# Side-chain swaps in a minibinder against HypC

The target is the hydrogenase assembly protein HypC from Thermoprotei: MCLGVPAKVLRVWSVGELRYAEVDLGGLSKEVILALDEPVNEGDYVIVHAGMGISKIKEEEVEETLKIWEDLYNQGLHIEQ

The starting design is a 92-residue, three-helix minibinder: GPVEHVLDRLRDIRESLTMDIEAAKQARPGTAQMARDVRLLLRLLRRFRRGVRRLERAVRAGDQAAIARILRLIGRAARRIVRAIDRLDAAQ

The site on HypC combines strand residues, including L18, Y20, E31, I33, H49, M52 and I54, with loops around L3, E17, A35 and A50, and with L72 on a helix. Binder helix 1 runs from target E31 past A50 to M1, helix 2 meets target H49 and M52, and helix 3 stretches from target E17 to L72.

All structures here are computer models, and every effect on binding is a prediction drawn from them, not a measurement. Each step makes one swap in the reference, the best design so far. Residues belong to the binder unless marked as the target's.

## I85→Y

What happens when a tyrosine replaces this helix 3 isoleucine? Predicted binding is essentially unchanged. Both side chains rest against target L3 and L72, so the larger ring finds no new partner. Elsewhere, H5 settles against target E31, but the starting design remains the reference.

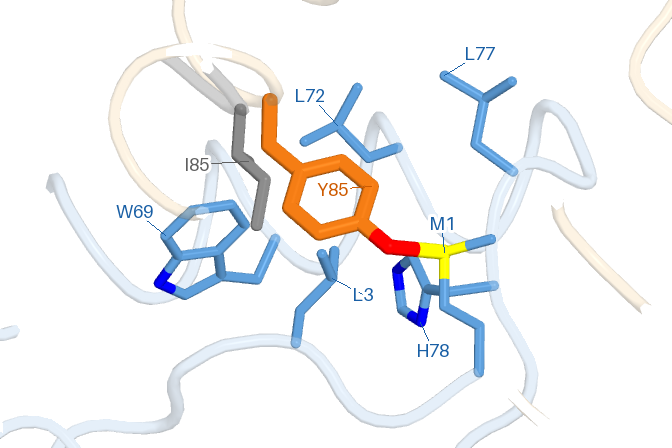
I85→Y, with the old side chain in gray, the new one in orange, and target residues including L3, W69 and L72 in blue. The close-ups each come from a single predicted structure, whose polar contacts are dashed; the text follows the consensus of the predictions, so the two can differ.

## Q64→L

How does leucine fare in place of glutamine early in helix 3? It is predicted to diminish binding sharply. Q64 lies against target E17 and hydrogen-bonds to its backbone, whereas the leucine variant cannot be placed on the target with confidence. A greasy side chain may suit this acidic loop poorly, though there are no new contacts to confirm that.

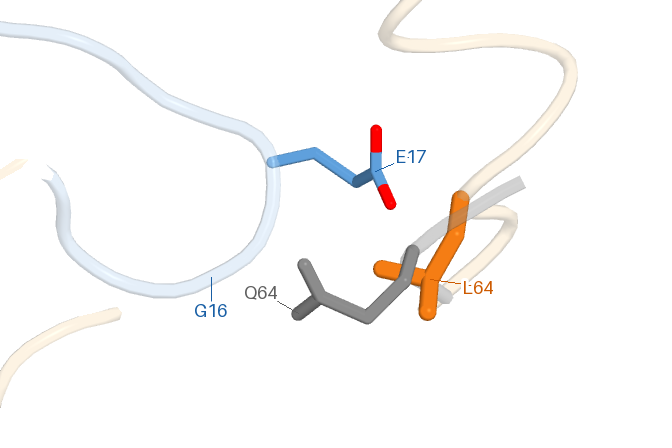
Q64→L beside target G16 and E17.

## R36→G

Does it matter if this helix 2 arginine loses its side chain? Predicted binding stays about level. Neither residue keeps up any contact with the target, which probably explains why so drastic a chemical change is tolerated.

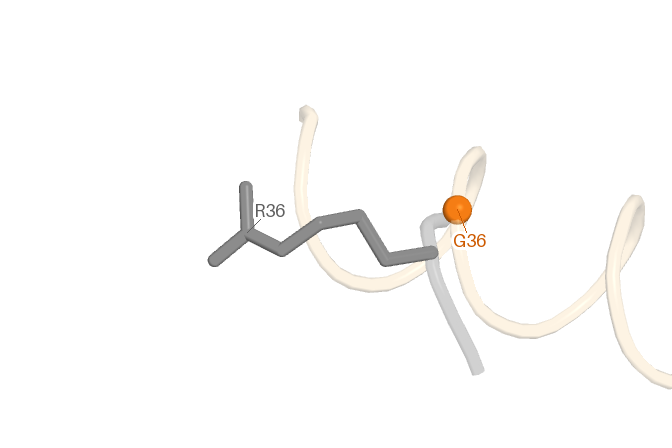
R36→G, with no target residue near enough to show.

## G75→D

What does an aspartate do in place of this helix 3 glycine? Predicted binding is greatly reduced. G75 only grazes target A35, and with aspartate the model gives no reliable arrangement of the complex. A plausible reading is that the helix passes too close to the target here to fit a charged side chain, especially with the acidic target D37 nearby.

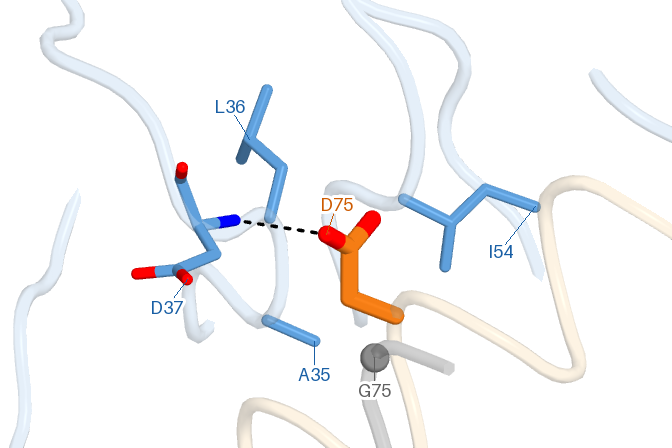
G75→D near target A35, L36, D37 and I54.

## S16→W

And if a small serine on helix 1 becomes tryptophan? There is no real change in predicted binding. Serine just brushes target A50, while tryptophan lies against target M1, A50 and Q81. Two of those partners are chain ends, which are often mobile, so the added contact may be worth little.

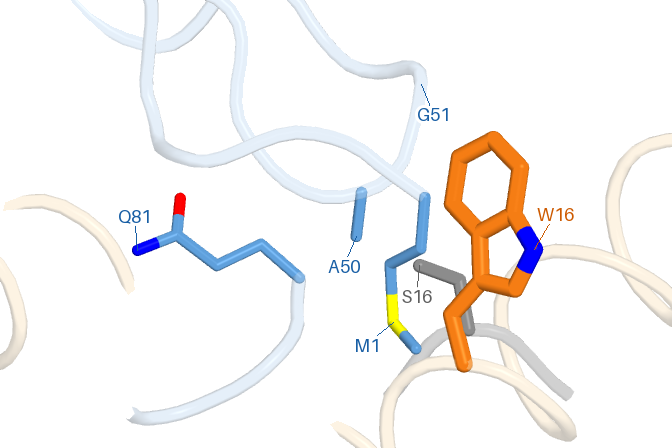
S16→W among target M1, A50, G51 and Q81.

## Q92→N

What comes of shortening the binder's last residue by one carbon? Predicted binding holds steady. The faint contact between Q92 and target Q75 disappears, while H5 gains packing against target E31 and F48 against target A50. This end of the binder appears to contribute little.

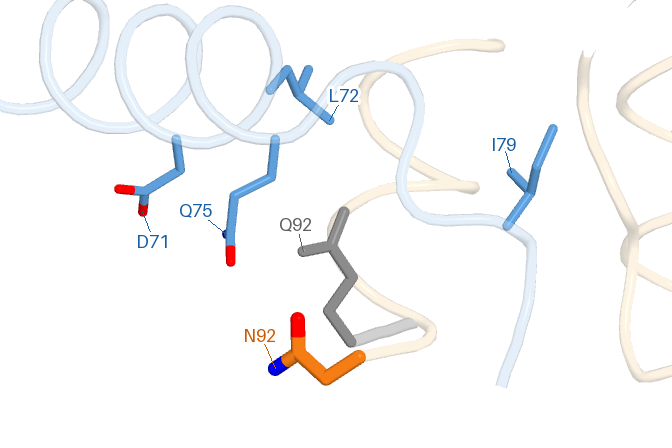
Q92→N with target D71, L72, Q75 and I79.

## F48→H

How does histidine compare with phenylalanine at this helix 2 position? The swap is predicted to diminish binding. F48 sits against target H49 and M52, and the smaller, more polar histidine ring only skims them. It seems to give up packing without forming a polar bond in return.

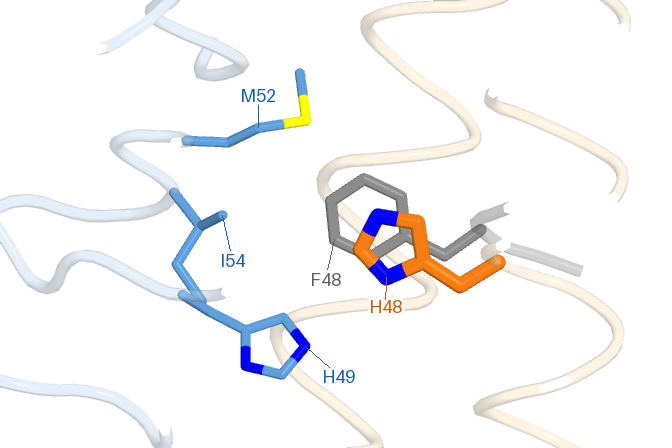
F48→H facing target H49, M52 and I54.

## L10→F

What follows when this helix 1 leucine grows into phenylalanine? Predicted binding is much the same. A glancing contact with target I33 becomes a fuller one, and L71 comes to rest on target A35. The contacts do not explain why this brings no gain, and the starting design is still the reference.

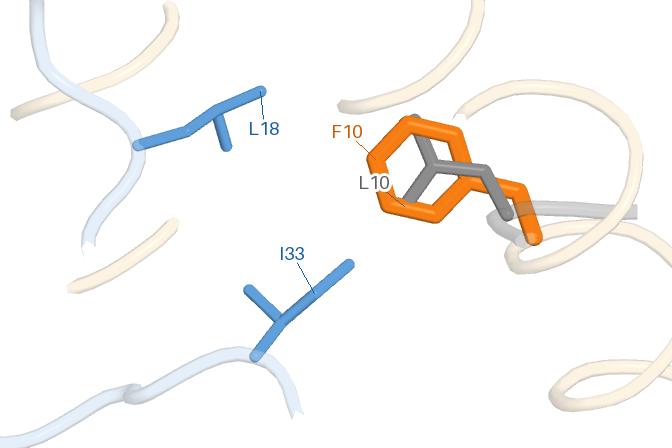
L10→F next to target L18 and I33.

## F48→E

What if position 48 takes a glutamate? This is predicted to boost binding greatly, and the variant becomes the reference. Glutamate gives up the phenylalanine's contact with target M52, but stays against target H49 and adds a hydrogen bond to it. Elsewhere, H5 picks up target Y20 and L71 picks up target A35.

A carboxylate is a good acceptor for a histidine NH, and it is also attracted to any positive charge on the ring. That match probably outweighs the lost hydrophobic contact, a compensation that H48 does not offer.

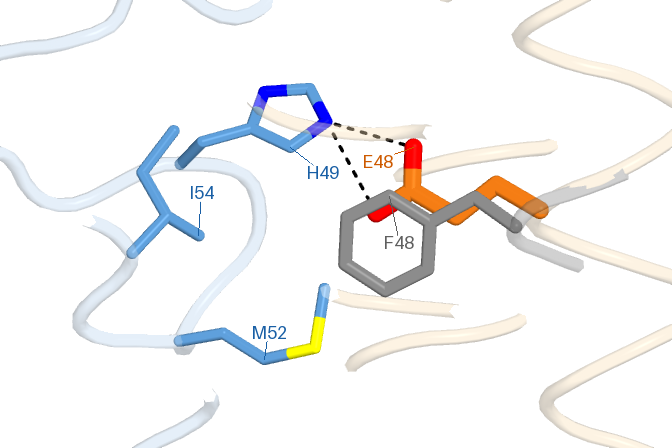
F48→E facing target H49, M52 and I54.

## I13→N

With E48 in place, how does asparagine do instead of isoleucine on helix 1? Predicted binding is reduced. I13 covers target A50, G51 and M52, but asparagine keeps only G51 of these, and R9 loses its contact with target I33. The two side chains are not far apart in size, which suggests that this nonpolar patch prefers a hydrocarbon to an amide.

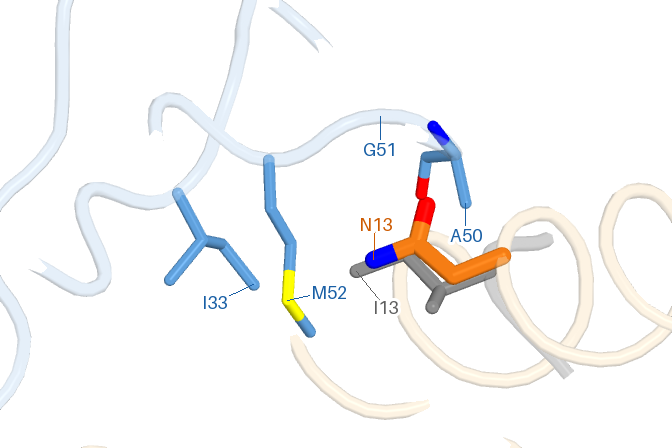
I13→N with target I33, A50, G51 and M52.

## H5→R

What is the effect of arginine in place of histidine near the start of helix 1? Predicted binding is steeply reduced. H5 leans on target Y20 and hydrogen-bonds to target E31, whereas arginine forms no lasting contact, and new packing between L71 and target L18 does not make up for it. Although arginine looks like a natural partner for a glutamate, the compact ring apparently has the reach and shape that this spot needs.

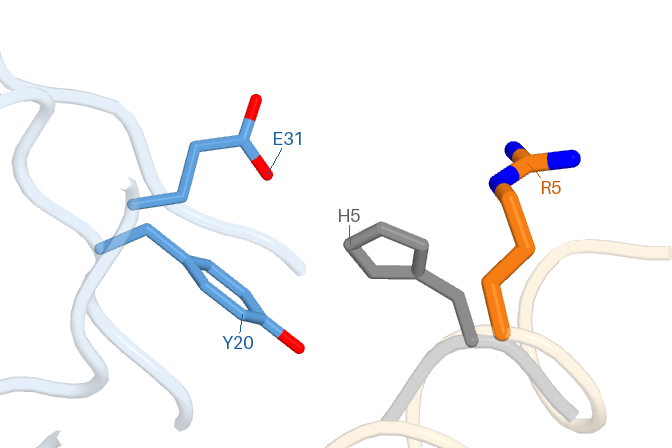
H5→R beside target Y20 and E31.

## I85→S

What happens when position 85 takes a serine? Predicted binding is improved, and S85 joins E48 in the reference. In the outgoing reference, I85 contacts target W69 and L72. Serine instead sits against target L3 and hydrogen-bonds to its backbone.

Its neighbors change partners too. V82 gains target G4 and H49, while D89 leaves target I68, escapes the like charge of target D71, and hydrogen-bonds to the backbone of target M1. A small polar residue may let helix 3 engage the target's N-terminus in a way that bulky isoleucine and tyrosine do not.

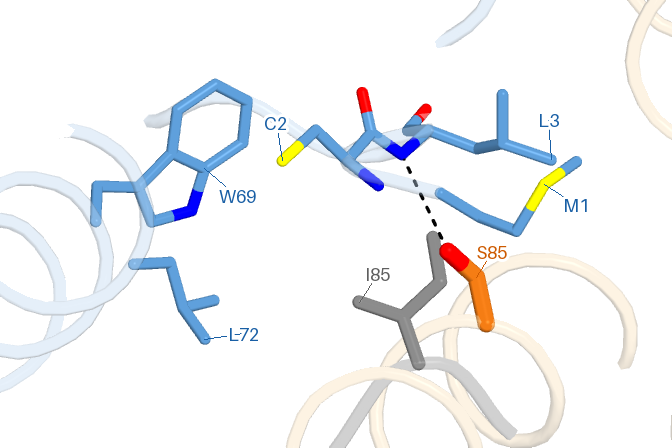
I85→S among target M1, C2, L3, W69 and L72.

## Q26→R

Does a positive charge at this helix 1 position make a difference? Predicted binding is effectively unchanged. Neither glutamine nor arginine holds a stable contact with the target, so the charge seems to have no partner.

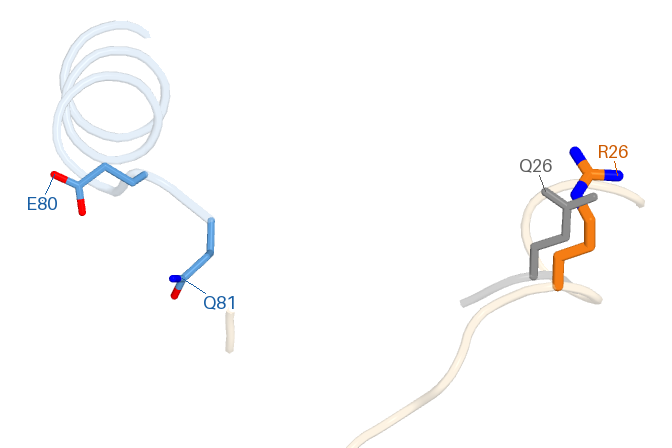
Q26→R with target E80 and Q81.

## Q64→N

How does asparagine fare at position 64? Predicted binding stays about where it is, and the reference keeps glutamine. Asparagine still lies against target E17, but the backbone hydrogen bond is gone, as is the contact of A68 with that residue. The bond therefore looks dispensable, and the setback with leucine more likely reflects the loss of polar character.

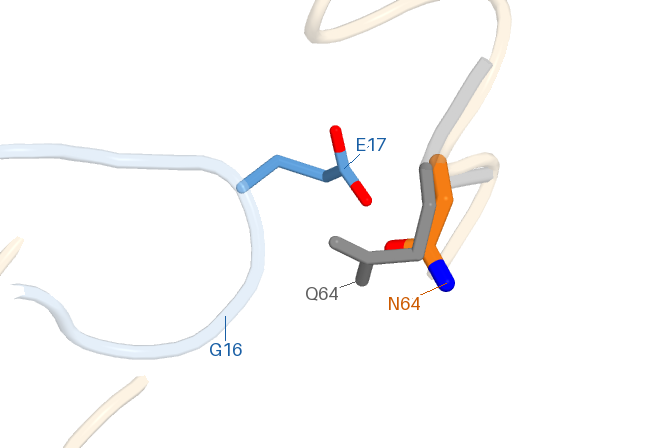
Q64→N beside target G16 and E17.

## I81→A

What comes of trimming this helix 3 isoleucine to alanine? The swap is predicted to boost binding and is carried forward with E48 and S85. I81 makes only marginal contact with target L3 and H49, and alanine retains just a light touch on the first.

The gains lie elsewhere: E48 packs against target H49, V82 against target L3 and I67 against target E17, although A78 loses target H49. Removing bulk that does little at the interface may let the surrounding residues seat better.

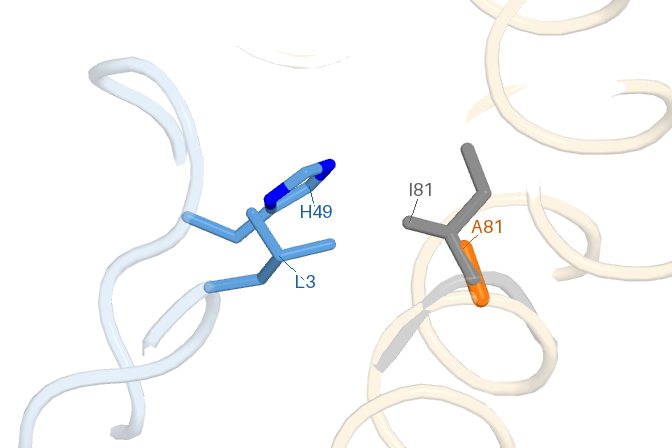
I81→A near target L3 and H49.

## D20→E

Does lengthening this helix 1 acid by one carbon change anything? Predicted binding hardly moves. Aspartate and glutamate both rest on target L3, and with the same charge and the same partner they seem interchangeable.

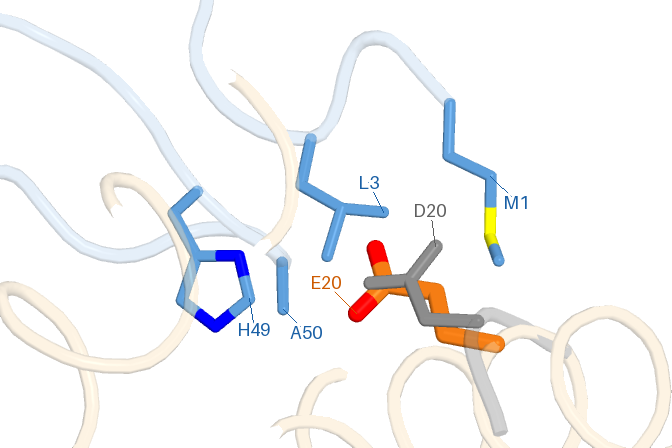
D20→E with target M1, L3, H49 and A50.

## S16→T

What about threonine at position 16? It leaves predicted binding about the same. In the current reference, serine already sits against target A50, and threonine does likewise. Together with the tryptophan result, this suggests a position that is indifferent to size.

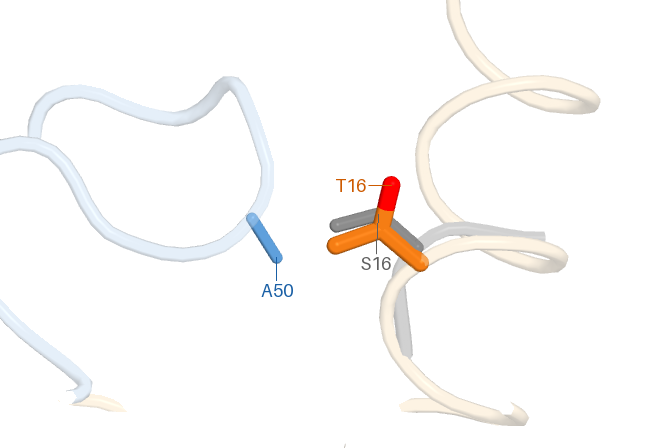
S16→T next to target A50.

## E48→R

What happens when the charge at position 48 is reversed? The swap is predicted to diminish binding severely, even though arginine, like glutamate, touches target H49 and hydrogen-bonds to it. Around it, D20 and L41 lose target L3 and H5 loses target Y20, while D20 gains a hydrogen bond to target H49 and L88 meets target M1.

A hydrogen bond alone is evidently not enough. Since glutamate also outperforms phenylalanine and, by extension, histidine, negative charge is probably what suits this spot, and arginine's length may also disturb the neighboring packing.

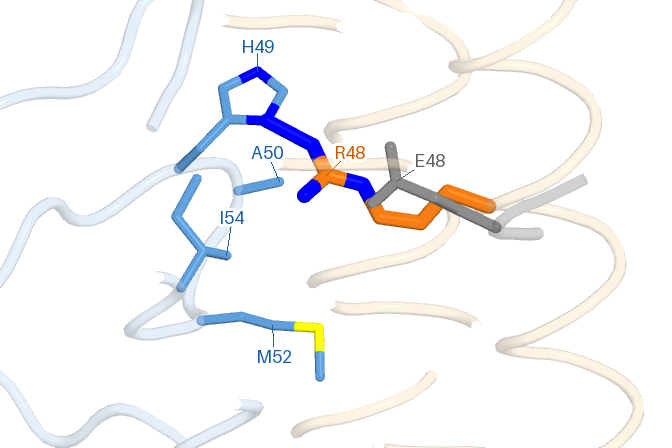
E48→R facing target H49, A50, M52 and I54.

## V6→I

How does isoleucine compare with valine early in helix 1? Predicted binding is practically unchanged, so valine stays. Both contact target L18. I13 gains target I33 and L71 gains target L18, but H5 loses target Y20, and these shifts may cancel out.

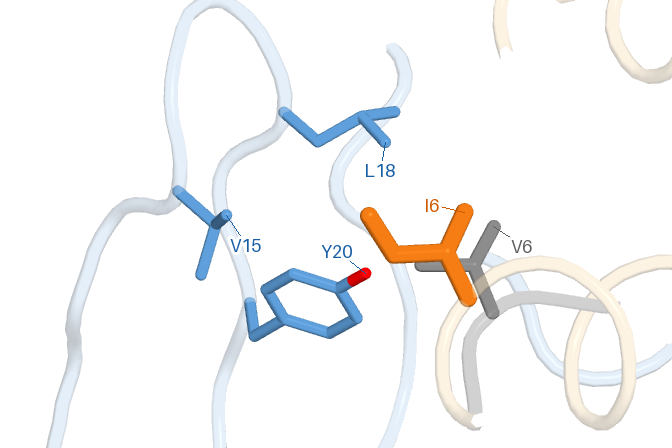
V6→I near target V15, L18 and Y20.

## The design with F48→E + I81→A + I85→S

The best design overall carries these three swaps, and its predicted binding is greatly improved over the start, with a confidently modelled interface.

Its sequence is: GPVEHVLDRLRDIRESLTMDIEAAKQARPGTAQMARDVRLLLRLLRRERRGVRRLERAVRAGDQAAIARILRLIGRAARRAVRASDRLDAAQ

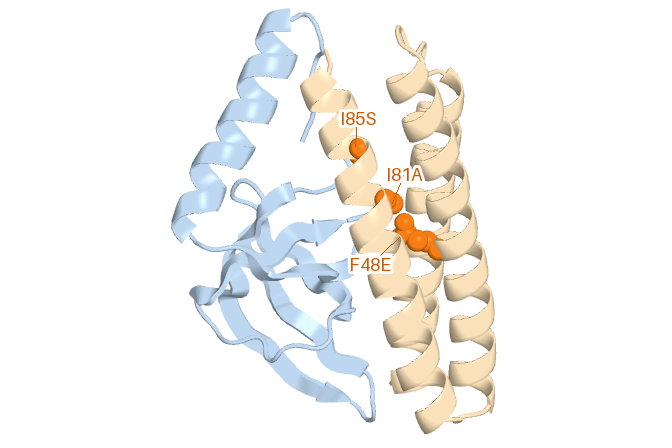
The whole complex, with the target in pale blue, the binder in pale orange, and the side chains of F48→E + I81→A + I85→S as orange spheres.

## What does HypC want from a binder?

At the center of the site, the predictions favor a glutamate at position 48 paired with target H49, and a hydrophobic residue at position 13 covering target A50, G51 and M52. Toward one end, they favor histidine at position 5 against target Y20 and E31, and a polar amide at position 64 beside target E17.

Along helix 3 they favor small residues: glycine at 75, alanine at 81 and serine at 85. In the final model, S85 and D89 both hydrogen-bond to the backbone of target M1, while D20, L41, L45, V82 and S85 surround target L3. I74 rests on target M52, and R79 bonds to the backbone of target A35 and I54, though no swap tests either position.

The choices predicted to diminish binding are arginine at 5 or 48, histidine at 48, asparagine at 13, leucine at 64 and aspartate at 75. Extra bulk at 6, 10, 16, 20 or 85 brings no predicted gain, and neither do the swaps at 26, 36 and 92. In these models, matching the chemistry of target H49 and leaving room for the target's N-terminus appear to count for more than larger side chains.